The target was the chaperone modulator CbpM from Alcaligenaceae.

Target sequence: MKSMTVYSAVSVDDHAPVSVHELARLCDQQLEWVITLVHEGVLNLDLQGEPDKWVFESHYVGRARQVSRLQRDFDVNLEAAALMTDLMEEIRALRAQLGR

Starting minibinder sequence: SELEEKIEELKEELKEQLNELEEKLNDILEDYKEEPRLLKAGEMDEEDAEEFQERREEKAKKLKEALEEVIEKVEKLRELEEELEEQ

Modelled complex:
Amino acid sequence: MKSMTVYSAVSVDDHAPVSVHELARLCDQQLEWVITLVHEGVLNLDLQGEPDKWVFESHYVGRARQVSRLQRDFDVNLEAAALMTDLMEEIRALRAQLGR
Amino acid sequence: SELEEKIEELKEELKEQLNELEEKLNDILEDYKEEPRLLKAGEMDEEDAEEFQERREEKAKKLKEALEEVIEKVEKLRELEEELEEQ
């Protein structure tokens, strides 16, 4: 069984920050979906101004992509996807502290 | 040393617990996937769906509690590693 390929694949990208448009593209989602993520606090970001001026660092890109995959792959609502992503990120952090 | 053995035993225990947590997380995700399918197929009514949702939420709560226990053990491990470094 492939353990956690979907659930442990929170992005390891350490790349240049991306715009809201690029984030939507990377998540295979509409622009409005990204705006919803920010407004619902799923990314834990307090972003100011117009959405077309927002910039997302790589950690938040990985988090958004994981949320999107969970919604598509498991047909879960945003709240459930966000919760599962939080748990996956914490497990990953704990594994990193153990040195794998 | 005795301390080194204690550290290694704790690390192995934690790795196993994390594997179990990941398995439980996958189980919860499969529950989320099944409910919409069963409702659409007419195999589950809305009262059953409420029980299903409560079961999923309880599993998630238990997973969070187990995760907190693992976090405490990781903090203990770090304390032991710090003690070893001081020797």

Nothing here was measured in an experiment; all structures and binding effects are computational predictions.

## Variant 1: L25V and L63V

L25V and L63V shortened two binder leucines. L25, on helix 1, lay against target L87 and M88, while L63, on helix 2, only grazed L87. The modelled interface improved, and this variant became the baseline. V25 kept both contacts and V63 settled against L87. Binder L18 and L67 also gained contact with target I91, and binder V70 with target L94, suggesting that the smaller side chains let both helices sit closer.

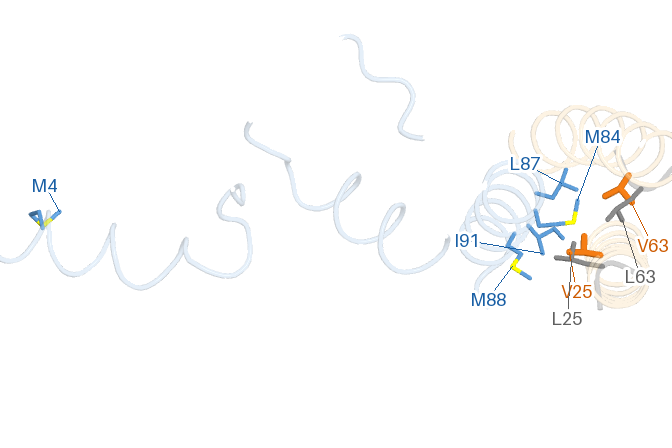
L25V and L63V near target M84, L87, M88 and I91, with old side chains in gray, new ones in orange and target residues in blue. Throughout, dashed lines are the polar contacts of just the one model drawn; the text goes by what most predictions agree on, which may be fewer bonds.

## Variant 2: E30V, Y32F and L67Y

E30V replaced a glutamate that brushed target F74, Y32F removed the hydroxyl from a ring resting on target V76 and A80, and L67Y enlarged a leucine touching target L87, E90 and I91. The combination was predicted to be severely damaging. The binder could not be placed reliably, possibly because tyrosine was too bulky for the leucine's space.

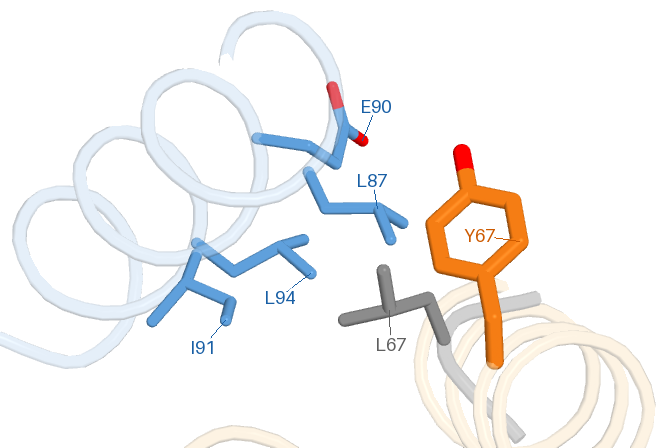
L67Y beside target L87, E90, I91 and L94.

## Variant 3: E22A, E30R and K64E

E22A removed the binder's salt bridge to target R95, while E30R and K64E reversed charges in faint contact with target F74 and L87, respectively. By the model, this variant was far less likely to bind. No dependable complex emerged; losing the charge pair was a plausible cause, although either reversal could have contributed.

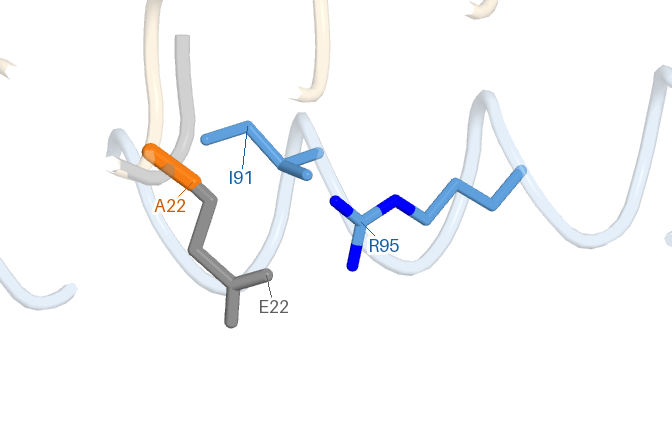
E22A with target I91 and R95.

## Variant 4: K64E and L77I

K64E was paired with L77I, both on binder helix 2, where the old residues scarcely reached target L87 and L98, respectively. The pair was computed to be highly unfavorable. The binding mode became uncertain, a result that such marginal contacts did not explain.

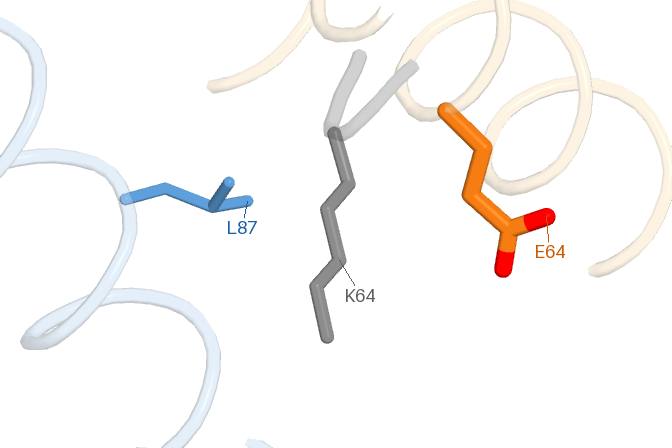
K64E next to target L87.

## Variant 5: L18V and N19V

L18V shortened a leucine spanning target I91, L94 and R95, and N19V replaced an asparagine hydrogen-bonded to R95. The modelled interface deteriorated, so neither change was kept. V18 lost I91, and V19, unable to form the side-chain hydrogen bond, merely skimmed target R100. New contacts from binder E22 to I91, and from binder V25 to target M84 and I91, apparently did not compensate.

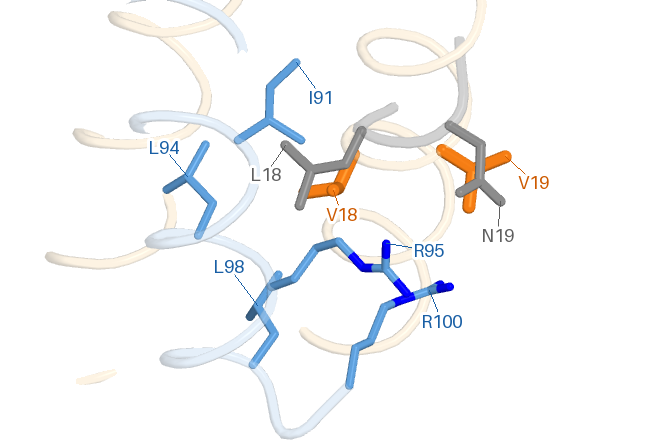
L18V and N19V among target I91, L94, R95 and R100.

## Variant 6: V25I, L29F and Y32S

V25I enlarged the side chain on target L87 and M88, L29F enlarged the one nestled among target L70, F74 and M84, and Y32S removed the ring covering target V76 and A80. Together they were predicted to be strongly deleterious. With no trustworthy structure to inspect, crowding at position 29 and lost packing at 32 remained possible explanations.

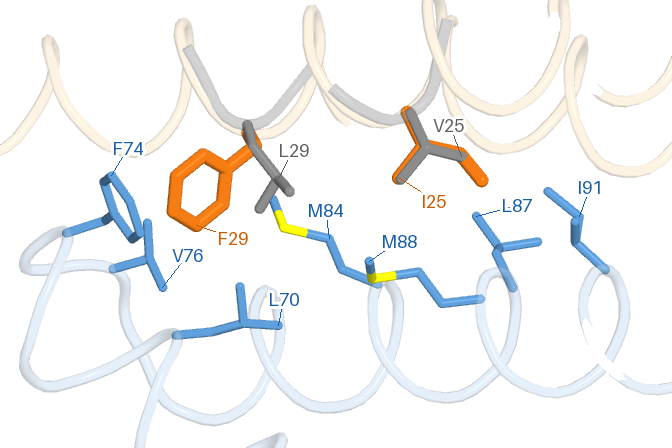
L29F and V25I facing target L70, F74, M84, L87 and M88.

## Variant 7: N19P and R78H

N19P and R78H replaced binder residues that hydrogen-bonded to target R95 and Q97, respectively. Binding became much less likely, by the model, which found no convincing arrangement of the chains. Proline lacks the backbone hydrogen that a helix relies on, so it may have distorted helix 1 as well as removing a polar contact.

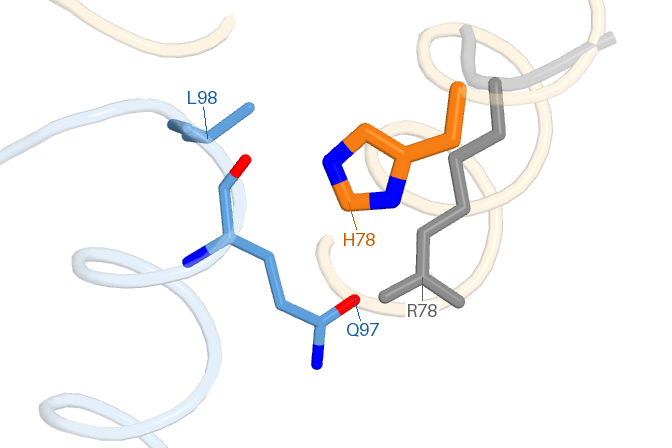
R78H near target Q97 and L98, with the variant laid onto the baseline's pose.

## Variant 8: L29I, V63I and L67N

L29I reshaped the side chain against target L70, F74 and M84, V63I added bulk at target L87, and L67N put an amide where leucine had met target L87, E90 and I91. The modelled interface deteriorated sharply, leaving the binder's position unresolved. Burying a polar group beside hydrophobic residues was probably costly, though its effect could not be separated from those of the isoleucines.

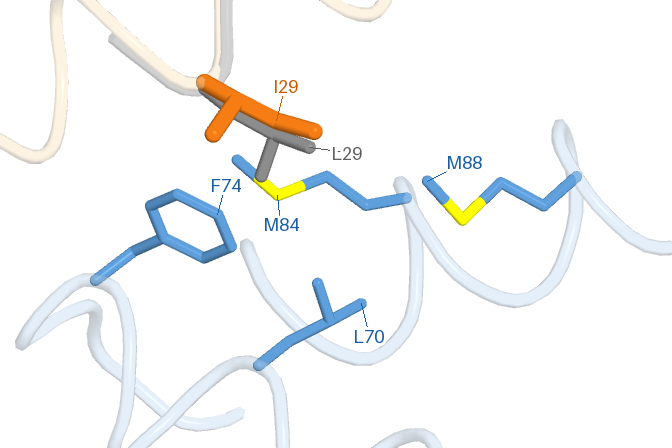
L29I amid target L70, F74, M84 and M88.

## Variant 9: V25I, E30L and E68T

V25I returned at the position touching target L87 and M88, now with E30L, at the fringe of target F74, and E68T, at a position with no persistent target contact. This set was predicted to be beneficial and became the baseline.

I25 additionally reached target M84, L30 rested on F74, and binder K33 gained a hydrogen bond to the backbone of target D73. T68 still made no stable contact. Fuller coverage of the hydrophobic surface was the likely advantage. The result also suggested that V25I had not been the main problem in variant 6.

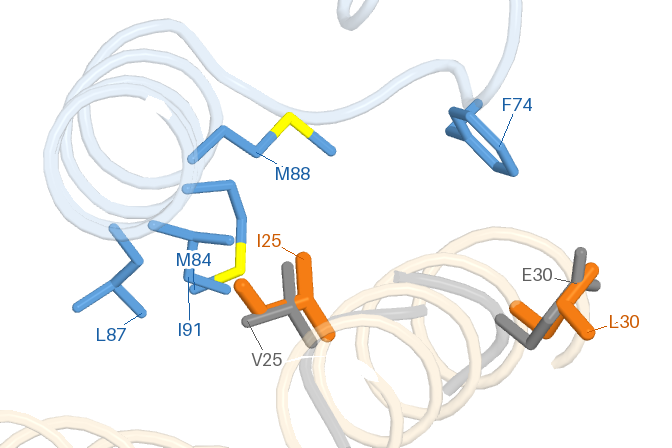
V25I and E30L with target F74, M84, L87 and M88.

## Variant 10: K15R and N19L

K15R altered a lysine lightly touching target L98 and R100, and N19L replaced the hydrogen-bond partner of target R95. The result was computed to be very unfavorable, and no well-defined complex was obtained. Like valine and proline before it, leucine could not supply the asparagine's hydrogen bond, while a bulkier cation near target arginines may have added to the cost.

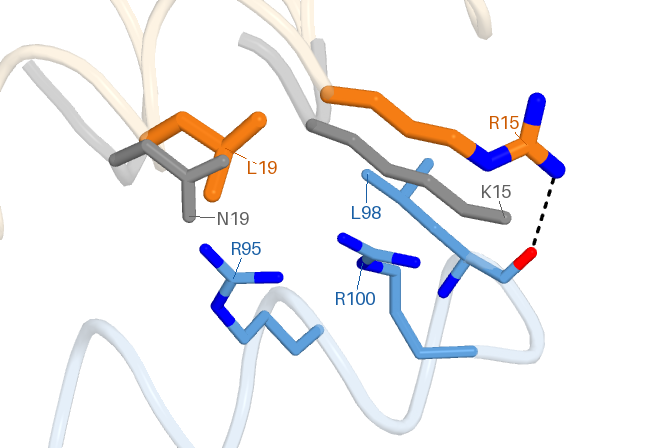
K15R and N19L near target R95, L98 and R100.

## Variant 11: L67Y and R78N

L67Y came with R78N. In this baseline, binder L67 leaned on target E90 and binder R78 only just reached target Q97. The pair was predicted to be highly damaging, and the model could not settle on a placement. As in variant 2, an oversized ring at position 67 was a reasonable suspect, but it was not tested alone.

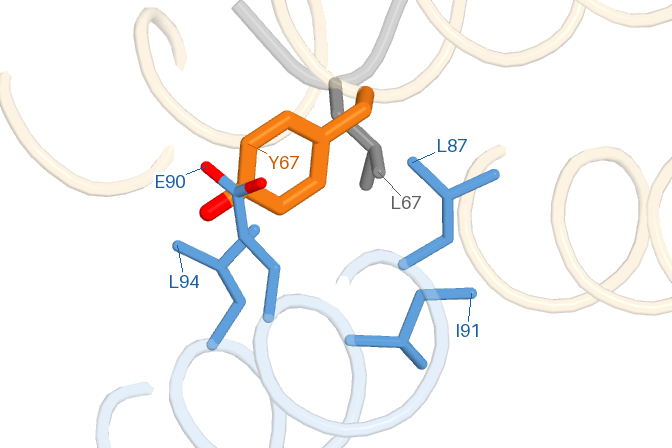
L67Y beside target L87, E90, I91 and L94, with the variant superimposed on the baseline's pose.

## Variant 12: P36K, Q53K and I71A

P36K and Q53K introduced lysines at positions lacking lasting target contacts, while I71A trimmed a side chain lying on target L94. The changes were predicted to be advantageous, and all three entered the baseline.

K36 now touched target D75, K53 remained unengaged, and A71 hardly reached L94, while binder V74 gained contact with target L98. Replacing proline may have steadied helix 1 and placed a helpful positive charge near the aspartate. The small alanine may also have let helix 2 reseat itself.

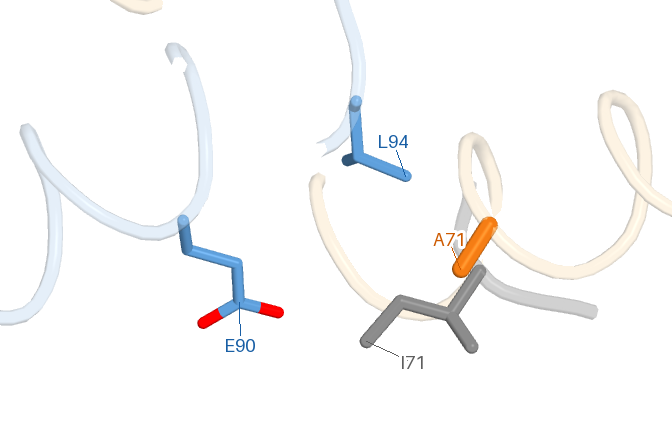
I71A opposite target E90 and L94.

## Variant 13: K15F, L18Y and V74I

K15F, L18Y and V74I all added bulk. Binder K15 had contacted target L98, L18 had covered target I91, L94 and R95, and V74 had met target Q97 and L98. The model rated this variant far less likely to bind and gave it no reliable orientation. The larger side chains may have overfilled the space around the end of the target helix.

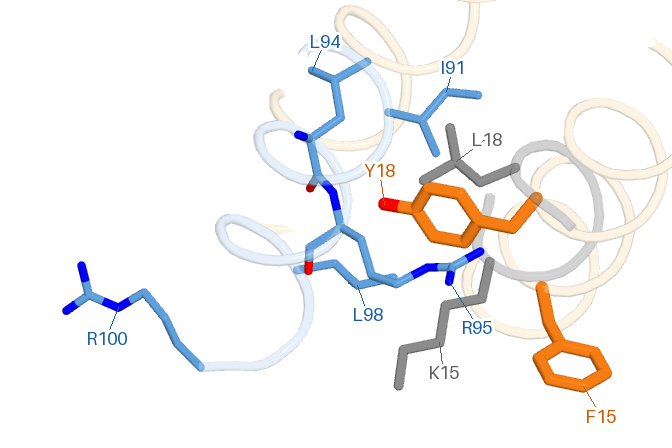
L18Y and K15F against target I91, L94, R95 and L98.

## Variant 14: Y32H, K64R and L67F

Y32H put a smaller, more polar ring in place of the one on target V76 and A80. K64R changed a lysine touching target L87, and L67F enlarged the leucine on target L87, E90 and I91. A large deterioration of the modelled interface followed, with no credible bound structure. Phenylalanine may have crowded position 67 as proposed for tyrosine, and histidine may have covered its nonpolar patch poorly.

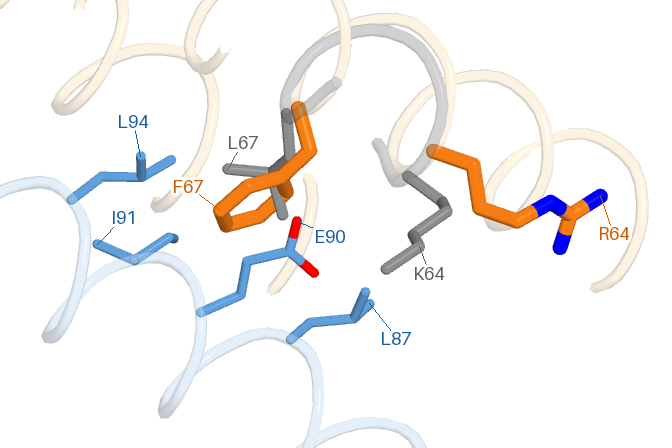
L67F and K64R near target L87, E90 and I91, with the variant overlaid on the baseline's pose.

## Variant 15: L29E, K64L and L67V

L29E introduced an acid where leucine had touched target L70, F74 and M84. K64L removed a charge beside target L87, and L67V shortened the side chain on target L87, E90 and I91. The trio was predicted to be strongly deleterious. Its contacts could not be established, but a carboxylate in a hydrophobic cluster would give up water without finding a charged partner, making it a likely contributor.

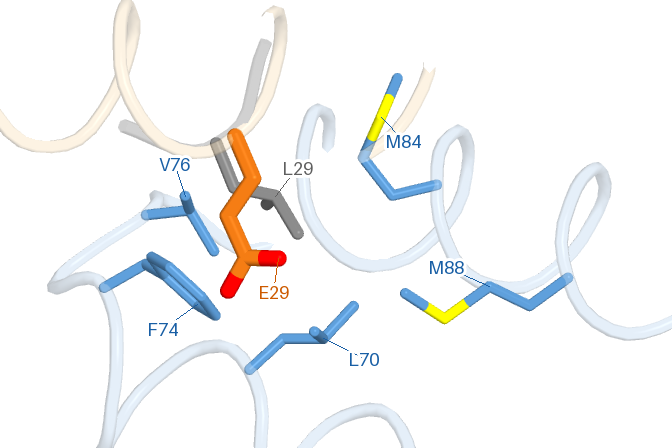
L29E among target L70, F74 and M84, with the variant placed in the baseline's pose.

## Variant 16: E22D and Y32F

E22D shortened the acid paired with target R95, and Y32F took the hydroxyl off the ring on target V76 and A80. These changes were computed to be unfavorable, and the baseline stood. D22 kept the salt bridge and F32 kept both neighbors, while binder L21 gained target I91 and binder V74 lost target L98. The shorter acid might have shifted the binder, but the contacts did not identify which change was responsible.

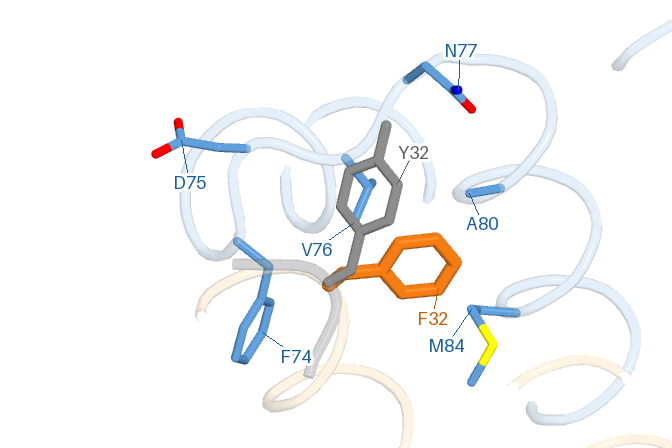
Y32F over target V76 and A80.

## Variant 17: E22S and Y32E

E22S removed the charge paired with target R95, and Y32E exchanged the ring on target V76 and A80 for an acid. The variant was much less likely to bind, by the model, and had no clear docking geometry. Losing both the salt bridge and the aromatic packing probably mattered, and E32 may also have been repelled by target D75.

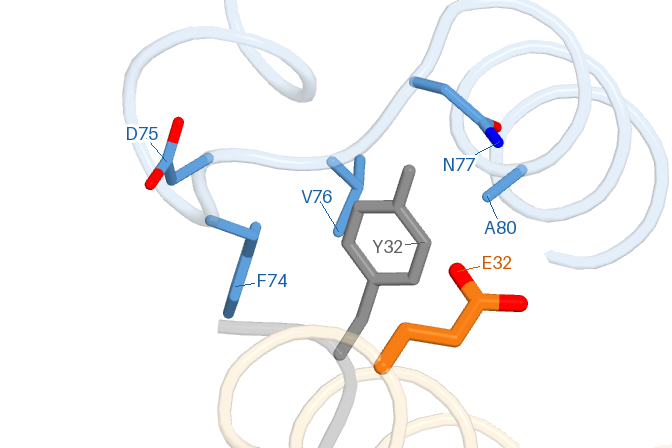
Y32E near target D75, V76 and A80.

## The resulting design

Variant 12 was the best overall, with a modelled interface greatly improved over the start. It carried L25I (by way of valine), E30L, P36K, Q53K, L63V, E68T and I71A.

Final sequence: SELEEKIEELKEELKEQLNELEEKINDILLDYKEEKRLLKAGEMDEEDAEEFKERREEKAKKVKEALTEVAEKVEKLRELEEELEEQ

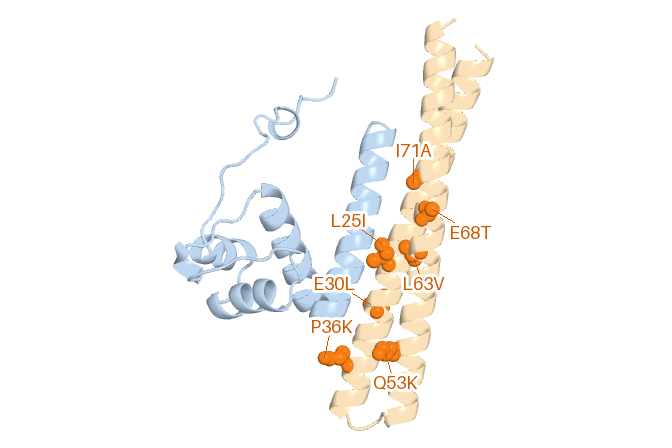
The whole final complex, with the target in pale blue, the binder in pale orange and side chains that differ from the start as orange spheres.

## What CbpM wanted from a binder

The predictions favored medium-sized aliphatic side chains along the target's hydrophobic surface. On binder helix 1, I25, I28, L29 and L30 covered the patch formed by target L70, F74, M84, L87 and M88, while binder L14 and L18 continued toward target I91, L94 and L98. On helix 2, V63, L67, V70 and V74 followed the target from L87 to L98. Around this core, the model preferred binder Y32 over target V76 and A80, binder N19 and E22 as polar partners of target R95, and possibly binder K36 beside target D75.

The predictions argued against aromatic rings at binder positions 18, 29 and 67, polar or charged groups at 29 and 67, and replacing N19, E22, Y32 or K64. Because every variant combined changes, these preferences were inferences from groups. Overall, the model favored adjusting aliphatic size and extending contact at the rim while keeping the partners of target R95 intact.